Biochemist: Which surface of the target, a DUF3168 domain-containing protein from Nocardioides simplex, does this antibody Fv cover?

Target: MVDERVHRDVIVGLLTAAGLVDSAAKPIVFDYGNVPGADGNAGTLPPIHLLLTVERRAAGVFRAGRAGVSGWRITLRGVGRTVDEARWALNKATGALDEQNLLIGGKTSTPVTFNISQAISKDDGRFSGLVAWTYAL

Starting Fv: VH: EVQLQQSGAELVKPGASVKLSCKASGYTFTNYSMHWVKQRPGRGLEWIGRINPDDGDTKYNLKFKSKATLTVDKPSSTAYMQLSSLTSEDSAVYYCARKHIVADDAMDYWGQGTTLTVSS VL: QAVVTQESALTTSPGETVTLTCRSSTGALGDEYSVNWVQEKPRHLFTGLIGGDGKRVPGVPARFSGSLIGNKAALTITGAQTEDEAIYFCALVNLSYAVFGGGTKLTVL

Structure prediction before any mutation:
């Protein structure tokens, strides 16, 4: 059983390669335990960023048709100071993930497939939206 | 070393069009927006617009929406600005400047400027 | 649309501390925009000094610092030098829009 942290690291790698990095080439994609400036974490949260969750889910039957295969969900919340900034982050992430086959622990996933989205709206003085995808591994 | 090398000075007649270039080197071209700025003596700096080379997305100052067209050529790492229907009001020095798309850091590098003179 | 106001001119002496200010008509500096400082030296030499994160661009002397409170940004030069004589622009930048202040001509006598 491959640890969800390995899934996360692969996904962050794809997002990083797509240009979701700061000027020092560090990721602007964070899981909730690693948000800069929160919960004792060092650094400052960049104004444009993505919040990532990777979680095991009940598999869709036709997507998980092999024994030992689990369903997975990628959830990204894109944040910016304007609609354009949040949209940019989510569009880059979509381009990096949509219909990709992930290589995780020597196994190849089903294609990362769109699941659901929430339109960009203003919340707590910032604009954010959400996109989620599913895959089986 | 980061460099933004702009095309040479232009002398053109009213009503013509001109295409100015800004060749980038020393960094990942698609990670930075390219901004274009107009300077006339005593008038400060006017933002014309920006282009994101990664997807070609543009934003314009409404004042320049019908005047300027921004494009890029990714293989040559070159940004272009076409100015149309030139008048004497378009005589200025034009700069390109980069800004990282996501980082909250500076517009750190600027081109040397291109002087445009519109004269009958 | 935001109007960005700066002092038109300031005079200082070598070794003195001087502060340049930048104000927005809308009062929405750090929340909506990355606040940038840019230096213009003679013959159209533009360089970035400080970005919205408050950090100096690599190579900018430590005597330059930036601050942001509400609708006011400030650039402080602690111990001004004669080579600091220049025009200083603040810029408000995001992916949707940018606007420059009118620029402050700093004279160092």
């Amino acid at each position: 059983m491959v640890d969800e942290r390995v899934h996360r690291d692969v996904i962050v790698g794809l997002l990083t390669a797509a240009g979701l990095v700061d000027s020092a080439a560090k990721p602007i994609v964070f899981d909730y335990g690693n948000v800069p400036g929160a919960d004792g974490n060092a650094g400052t949260l960049p104004p444009i960023h993505l919040l990532l969750t990777v979680e095991r889910r009940a598999a869709g039957v036709f997507r998980a048709g092999r024994a030992g295969v689990s369903g997975w969900r990628i959830t990204l919340r894109g944040v910016g100071r304007t609609v354009d900034e949040a949209r940019w982050a989510l569009n880059k992430a979509t381009g990096a993930l949509d219909e990709q086959n992930l290589l995780i622990g020597g196994k190849t996933s089903t294609p990362v497939t769109f699941n659901i989205s929430q339109a960009i709206s203003k919340d707590d003085g910032r604009f954010s939206g959400l996109v989620a995808w599913t895959y089986a591994l | 070393e980061v460099q933004l090398q702009q095309s040479g000075a232009e002398l053109v007649k009213p009503g013509a069009s001109v295409k100015l270039s800004c060749k980038a080197s020393g960094y990942t071209f698609t990670n930075y927006s390219m901004h274009w700025v107009k300077q006339r003596p005593g008038r400060g700096l006017e933002w014309i617009g920006r282009i994101n080379p990664d997807d070609g997305d543009t934003k314009y100052n409404l004042k320049f929406k019908s005047k300027a067209t921004l494009t890029v050529d990714k293989p040559s790492s070159t940004a272009y600005m076409q100015l149309s229907s030139l008048t004497s009001e378009d005589s200025a020095v034009y700069y390109c400047a980069r800004k990282h798309i996501v980082a909250d850091d500076a517009m750190d590098y600027w081109g040397q400027g291109t002087t445009l003179t519109v004269s009958s | 649309q935001a109007v960005v106001t700066q002092e038109s001119a300031l005079t200082t002496s070598p070794g003195e501390t001087v502060t340049l200010t930048c104000r927005s008509s809308t009062g929405a500096l750090g929340d909506e925009y990355s606040v940038n400082w840019v230096q213009e030296k003679p013959r159209h030499l533009f360089t970035g000094l400080i970005g919205g994160d408050g950090k100096r661009v690599p190579g900018v002397p430590a005597r330059f610092s930036g601050s942001l409170i509400g609708n006011k940004a400030a650039l402080t030069i602690t111990g001004a030098q004669t080579e600091d004589e220049a025009i200083y622009f603040c810029a408000l930048v995001n992916l949707s829009y940018a606007v420059f202040g009118g620029g402050t001509k700093l004279t160092v006598l």

Structural biologist: It covers a helix face and neighbouring loops, where hydrophobic and charged side chains mix. Every structure and outcome we discuss is a computational prediction, not a measurement. Antibody residues carry VH or VL, numbered sequentially along each chain; unprefixed residues are the target's. Each trial is compared with the parent, the best design so far.

Biochemist: What does VH V102A do?

Structural biologist: The valine, in CDR-H3, rests against target Ile28, Ile48 and Trp88. The mutant ranks higher and becomes the parent. Alanine keeps only Trp88, so added contact cannot explain the gain; the branched valine may crowd this spot.

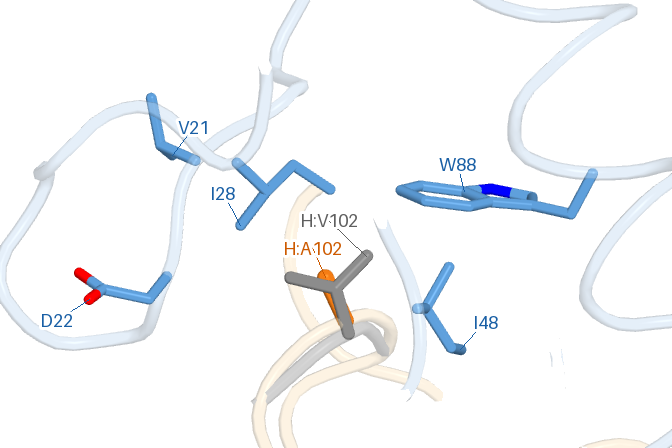
VH V102A near target Ile28, Ile48 and Trp88, with the old side chain gray, the new one orange and target residues blue. Dashes in these pictures mark polar contacts in a single prediction; the discussion ignores those that don't recur across predictions.

Biochemist: And VH H100Y with VL V93I+L95F?

Structural biologist: The CDR-H3 histidine lies against Asp22 and Ser23. In CDR-L3, the valine grazes Arg81, while the leucine contacts Glu85 and Trp88, its backbone hydrogen-bonding to Glu85. This combination is predicted to weaken binding. Tyrosine bonds to the backbone of Val21 and Asp22, and isoleucine has no stable contact. Phenylalanine adds Ile48 and Asp84 but loses the backbone bond, and VL Asn94 and VL Ser96 let go of Thr82. Those losses may outweigh the gains.

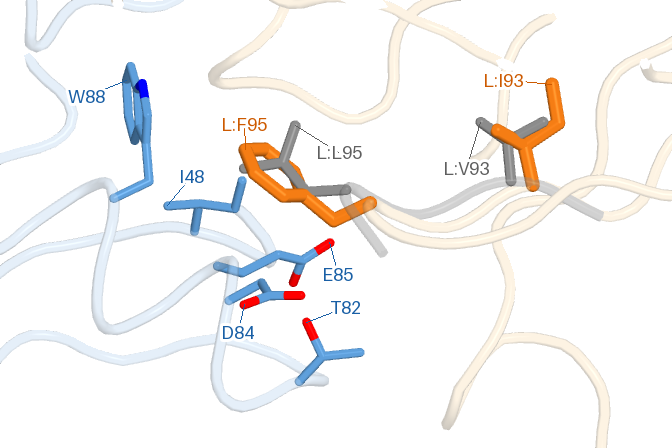
VL V93I+L95F with target Ile48, Thr82, Asp84, Glu85 and Trp88.

Biochemist: What about VL L95I alone?

Structural biologist: It replaces the same leucine on Glu85 and Trp88, and is predicted to be neutral, so the parent stays. Isoleucine adds Ile48 and Asp84, and VL Glu32 meets Thr82, perhaps offsetting the loss of the Glu85 bond and of CDR-L3's hold on Thr82.

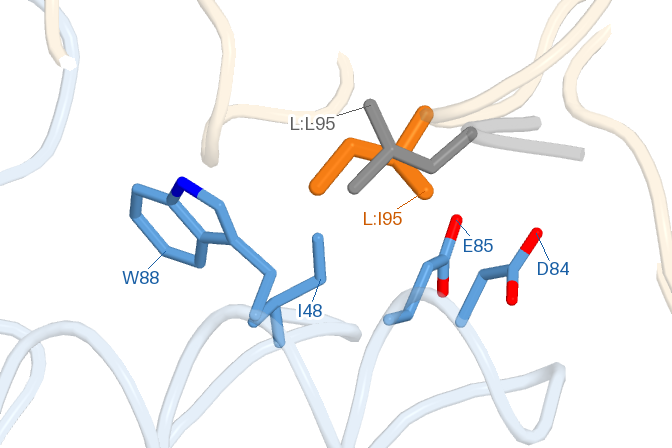
VL L95I with target Ile48, Asp84, Glu85 and Trp88.

Biochemist: How does VH N52L with VL S96T fare?

Structural biologist: The CDR-H2 asparagine just brushes Trp88, and the CDR-L3 serine hydrogen-bonds to Thr82 and Asp84. The pair is predicted to be beneficial and is carried forward. Both new residues keep the old contacts, while VH Ala102 now reaches Ile28. Threonine's methyl group may steady its loop, but neither mutation can be credited separately.

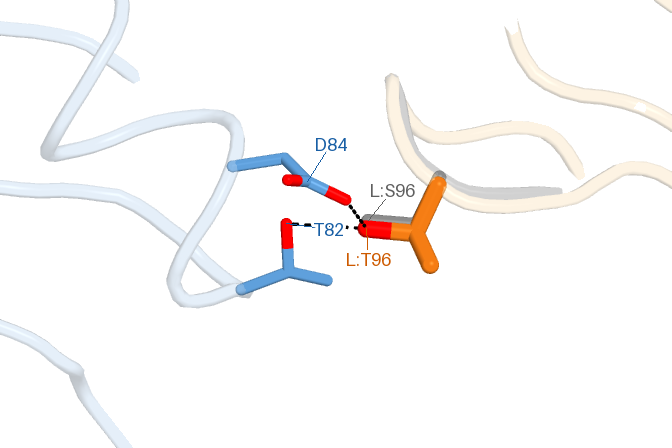
VL S96T with target Thr82 and Asp84.

Biochemist: What happens with VH A102Y and VL L95Y+T96D?

Structural biologist: The alanine touches Ile28 and Trp88, the leucine now touches Ile48, Glu85 and Trp88, and the threonine bonds to Thr82 and Asp84. By the model, this variant is far less likely to bind. Its placement is too uncertain to assign contacts. The tyrosines may be too bulky, and aspartate could repel Asp84.

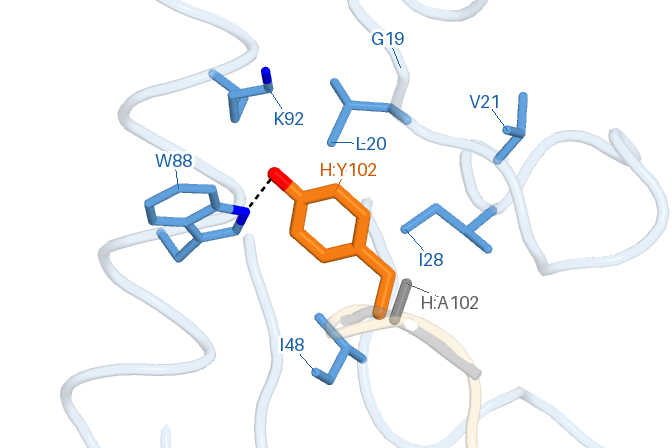
VH A102Y with target Val21, Ile28, Ile48, Trp88 and Lys92.

Biochemist: And VH N31Q+A103S+D104W?

Structural biologist: The CDR-H1 asparagine skims Gly19 and Val21. In CDR-H3, the alanine contacts Asp22, and the aspartate lies on Pro47 and forms a salt bridge with Arg81. The variant ranks higher, and all three mutations enter the parent. Glutamine remains peripheral, and serine only grazes Pro47. Tryptophan lies against Pro47 and Arg81 and hydrogen-bonds to the Leu45 backbone, while VL Ser34 gains a bond to Arg81. A broad ring suits proline and arginine surfaces and plausibly repays the lost salt bridge, though this trial does not isolate it.

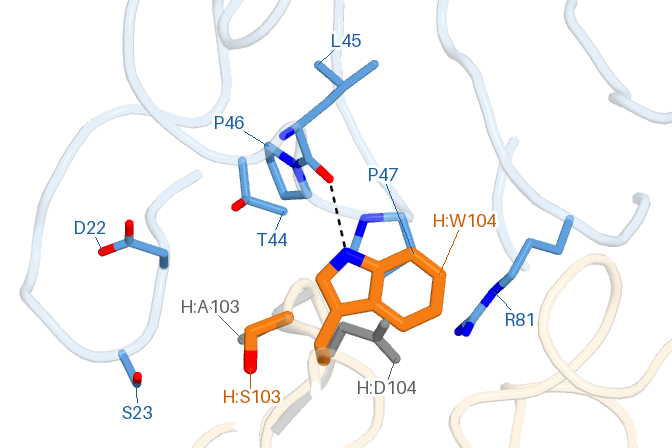
VH A103S+D104W with target Asp22, Leu45, Pro47 and Arg81.

Biochemist: What does VH A102S+W104M give?

Structural biologist: It replaces the alanine on Ile28 and Trp88 and the tryptophan spanning Leu45, Pro47 and Arg81. Binding is predicted to weaken. Serine keeps Trp88 and bonds to the Val21 backbone but loses Ile28; methionine retains only Pro47. The new bond probably cannot make up for the lost packing and Leu45 bond.

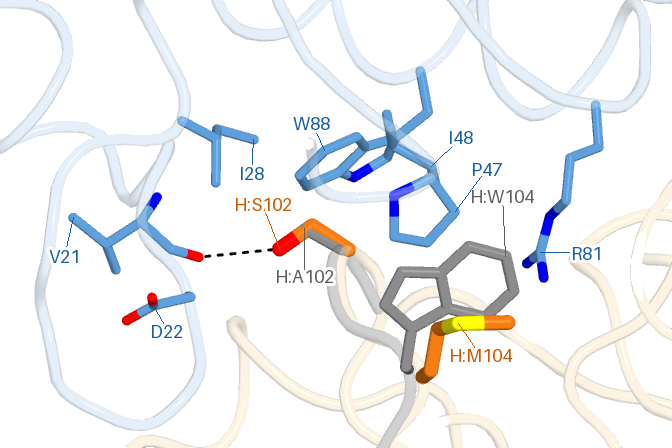
VH A102S+W104M with target Val21, Ile28, Pro47, Arg81 and Trp88.

Biochemist: How about VH A102Y with VL N94E+L95D?

Structural biologist: The alanine sits on Ile28 and Trp88, the CDR-L3 asparagine on Thr82, and the leucine on Ile48, Glu85 and Trp88. This ranks far lower, with no reliable binding geometry. Two new carboxylates near Asp84 and Glu85 could be repelled, and tyrosine may again overfill the alanine's space.

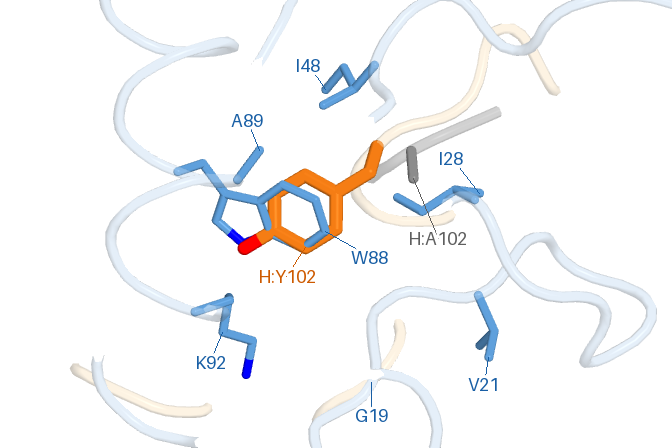
VH A102Y, overlaid on the parent's pose, with target Ile28, Ile48, Trp88 and Lys92.

Biochemist: And VH S103N with VL L95R+T96A?

Structural biologist: The serine hardly meets Pro47, whereas the leucine covers Ile48, Glu85 and Trp88 and the threonine bonds to Thr82 and Asp84. The set is predicted to be strongly deleterious. No dependable complex emerges, but alanine lacks threonine's hydrogen-bonding hydroxyl, and arginine may fit the leucine's partly hydrophobic site poorly despite the nearby acids.

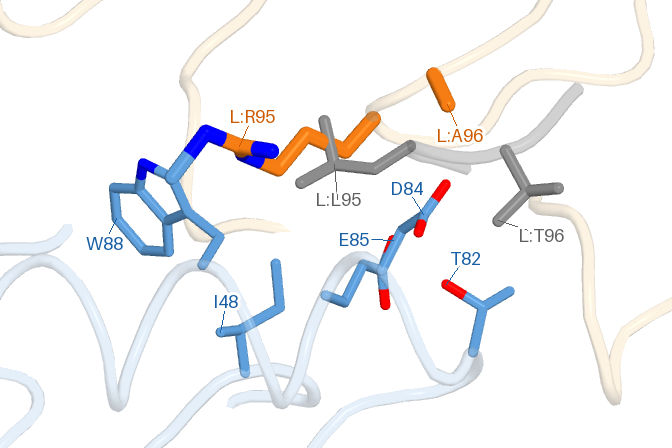
VL L95R+T96A with target Ile48, Thr82, Asp84, Glu85 and Trp88.

Biochemist: What does VL Y33H do?

Structural biologist: This CDR-L1 tyrosine makes only glancing contact with Arg81. The mutant ranks about level with the parent and is not kept. Histidine is equally marginal, suggesting that little depends on this contact.

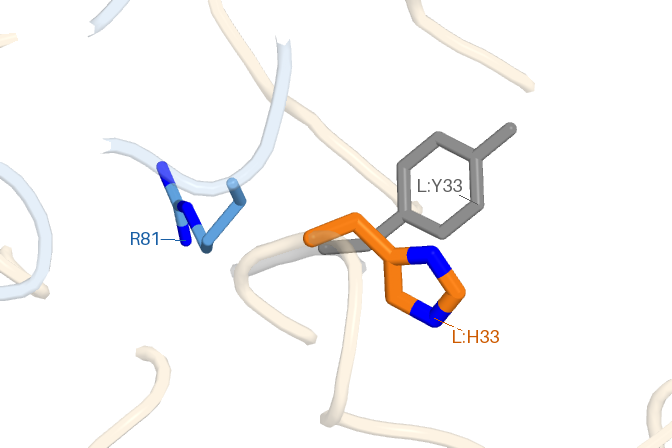
VL Y33H with target Arg81.

Biochemist: What about VH H100N with VL E32W+S34W?

Structural biologist: The histidine rests on Asp22 and Ser23, bonding to the latter's backbone. In CDR-L1, the glutamate brushes Arg81 and the serine hydrogen-bonds to it. The variant ranks far lower, and the model cannot place it with confidence. Asparagine may sacrifice the histidine's packing, or the tryptophans may crowd the area around Arg81.

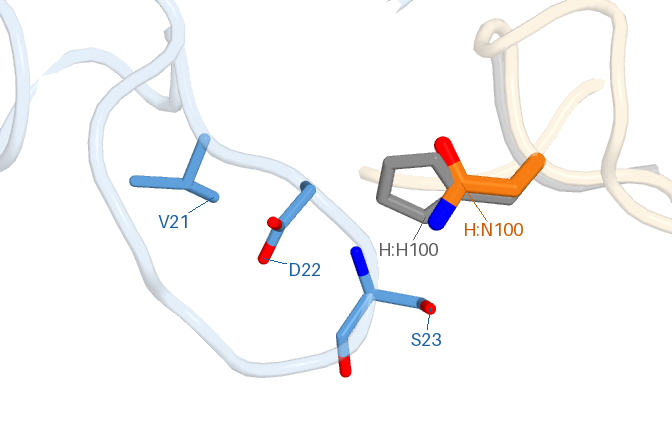
VH H100N, overlaid on the parent's pose, with target Val21, Asp22 and Ser23.

Biochemist: And VH L52M?

Structural biologist: The leucine scarcely reaches Trp88. The mutation is predicted to be neutral, so leucine stays. Methionine does settle against Trp88, but fixing a flexible side chain in place may cost what the contact earns.

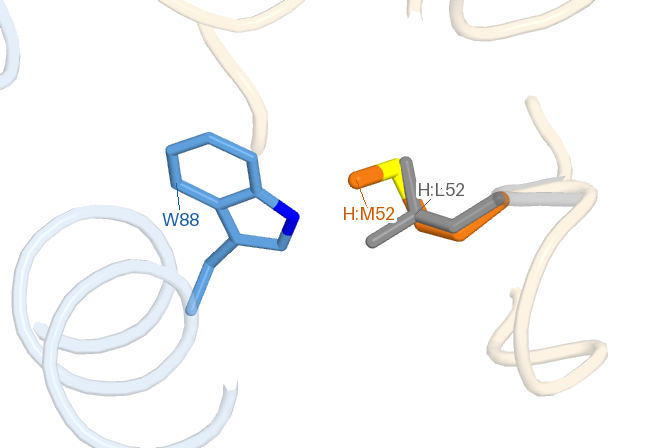
VH L52M with target Trp88.

Biochemist: How does VL E32R fare?

Structural biologist: The glutamate lies at the fringe of Arg81. Reversing its charge leaves the ranking essentially unchanged, and the parent stands. Arginine also just skims Arg81, so this position is probably too exposed for charge to matter much.

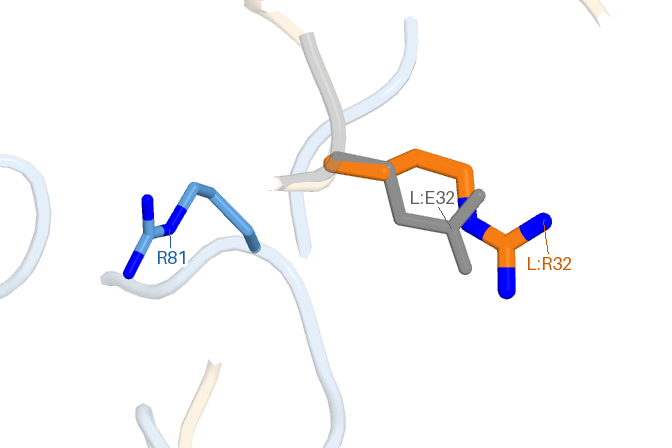
VL E32R with target Arg81.

Biochemist: What about VL S34K?

Structural biologist: The serine hydrogen-bonds to Arg81. The variant ranks about the same and is not adopted. Lysine finds no lasting target contact, but the backbone of VL Val93 picks up a bond to Arg81, which may compensate.

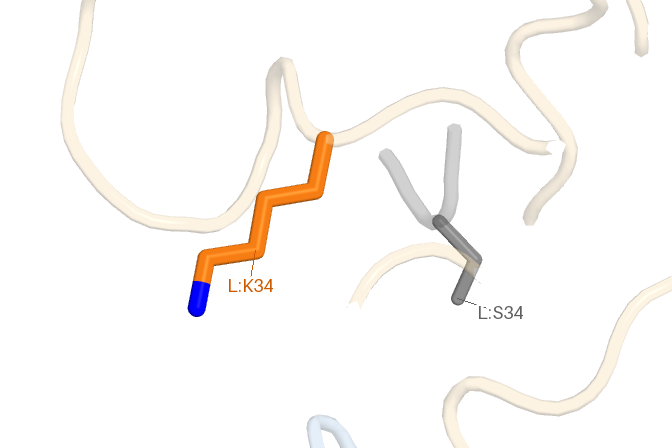
VL S34K, with the parent overlaid on the variant's pose.

Biochemist: And VL E32G+Y33F+T96L?

Structural biologist: The glutamate and tyrosine graze Arg81, while the threonine bonds to Thr82 and Asp84. Together the mutations are predicted to be deleterious. Glycine and phenylalanine still graze Arg81, but leucine loses the hydrogen bonds and merely brushes Asp84. VL Asn94 also leaves Thr82, VL Leu95 leaves Ile48, and VH Ala102 leaves Ile28. The missing hydroxyl is a likely cause, though glycine could also loosen CDR-L1.

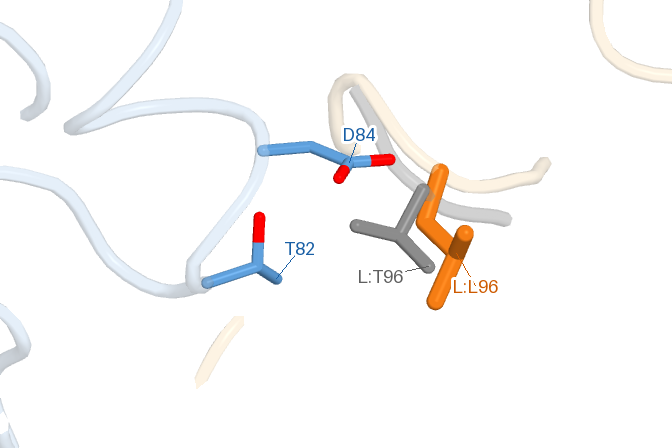
VL T96L with target Thr82 and Asp84.

Biochemist: Which design is best overall?

Structural biologist: The one carrying VH N31Q+N52L+V102A+A103S+D104W and VL S96T. It ranks far higher than the start, with a confidently predicted interface.

Final Fv: VH: EVQLQQSGAELVKPGASVKLSCKASGYTFTQYSMHWVKQRPGRGLEWIGRILPDDGDTKYNLKFKSKATLTVDKPSSTAYMQLSSLTSEDSAVYYCARKHIASWDAMDYWGQGTTLTVSS VL: QAVVTQESALTTSPGETVTLTCRSSTGALGDEYSVNWVQEKPRHLFTGLIGGDGKRVPGVPARFSGSLIGNKAALTITGAQTEDEAIYFCALVNLTYAVFGGGTKLTVL

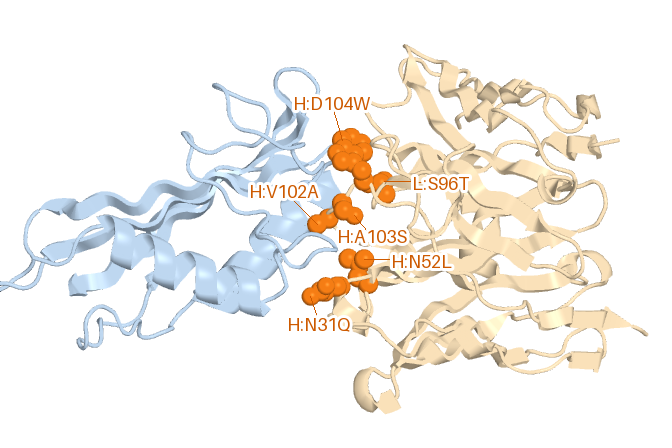
The final complex, with the target pale blue, the binder pale orange and side chains that differ from the start as orange spheres.

Biochemist: What does this target want from a binder?

Structural biologist: The predictions favor hydrophobic side chains around target Trp88: VH Ile101, a small VH Ala102 and an aliphatic residue like VL Leu95. They favor a hydroxyl, as on VL Thr96, for Thr82 and Asp84, with VL Asn94 alongside, and a broad aromatic like VH Trp104 over Pro47 and Arg81. VH His100 and VH Asp105 hold the loop around Ser23, while salt bridges join VH Asp54 to Lys92 and VH Lys59 to Asp84. Single mutations at the CDR-L1 rim make little difference.

The predictions disfavor bulk in place of VH Ala102, charge in place of VL Leu95, acids facing Asp84 and Glu85, and loss of the VL Thr96 hydroxyl, although each of these warnings comes from mutations made in combination.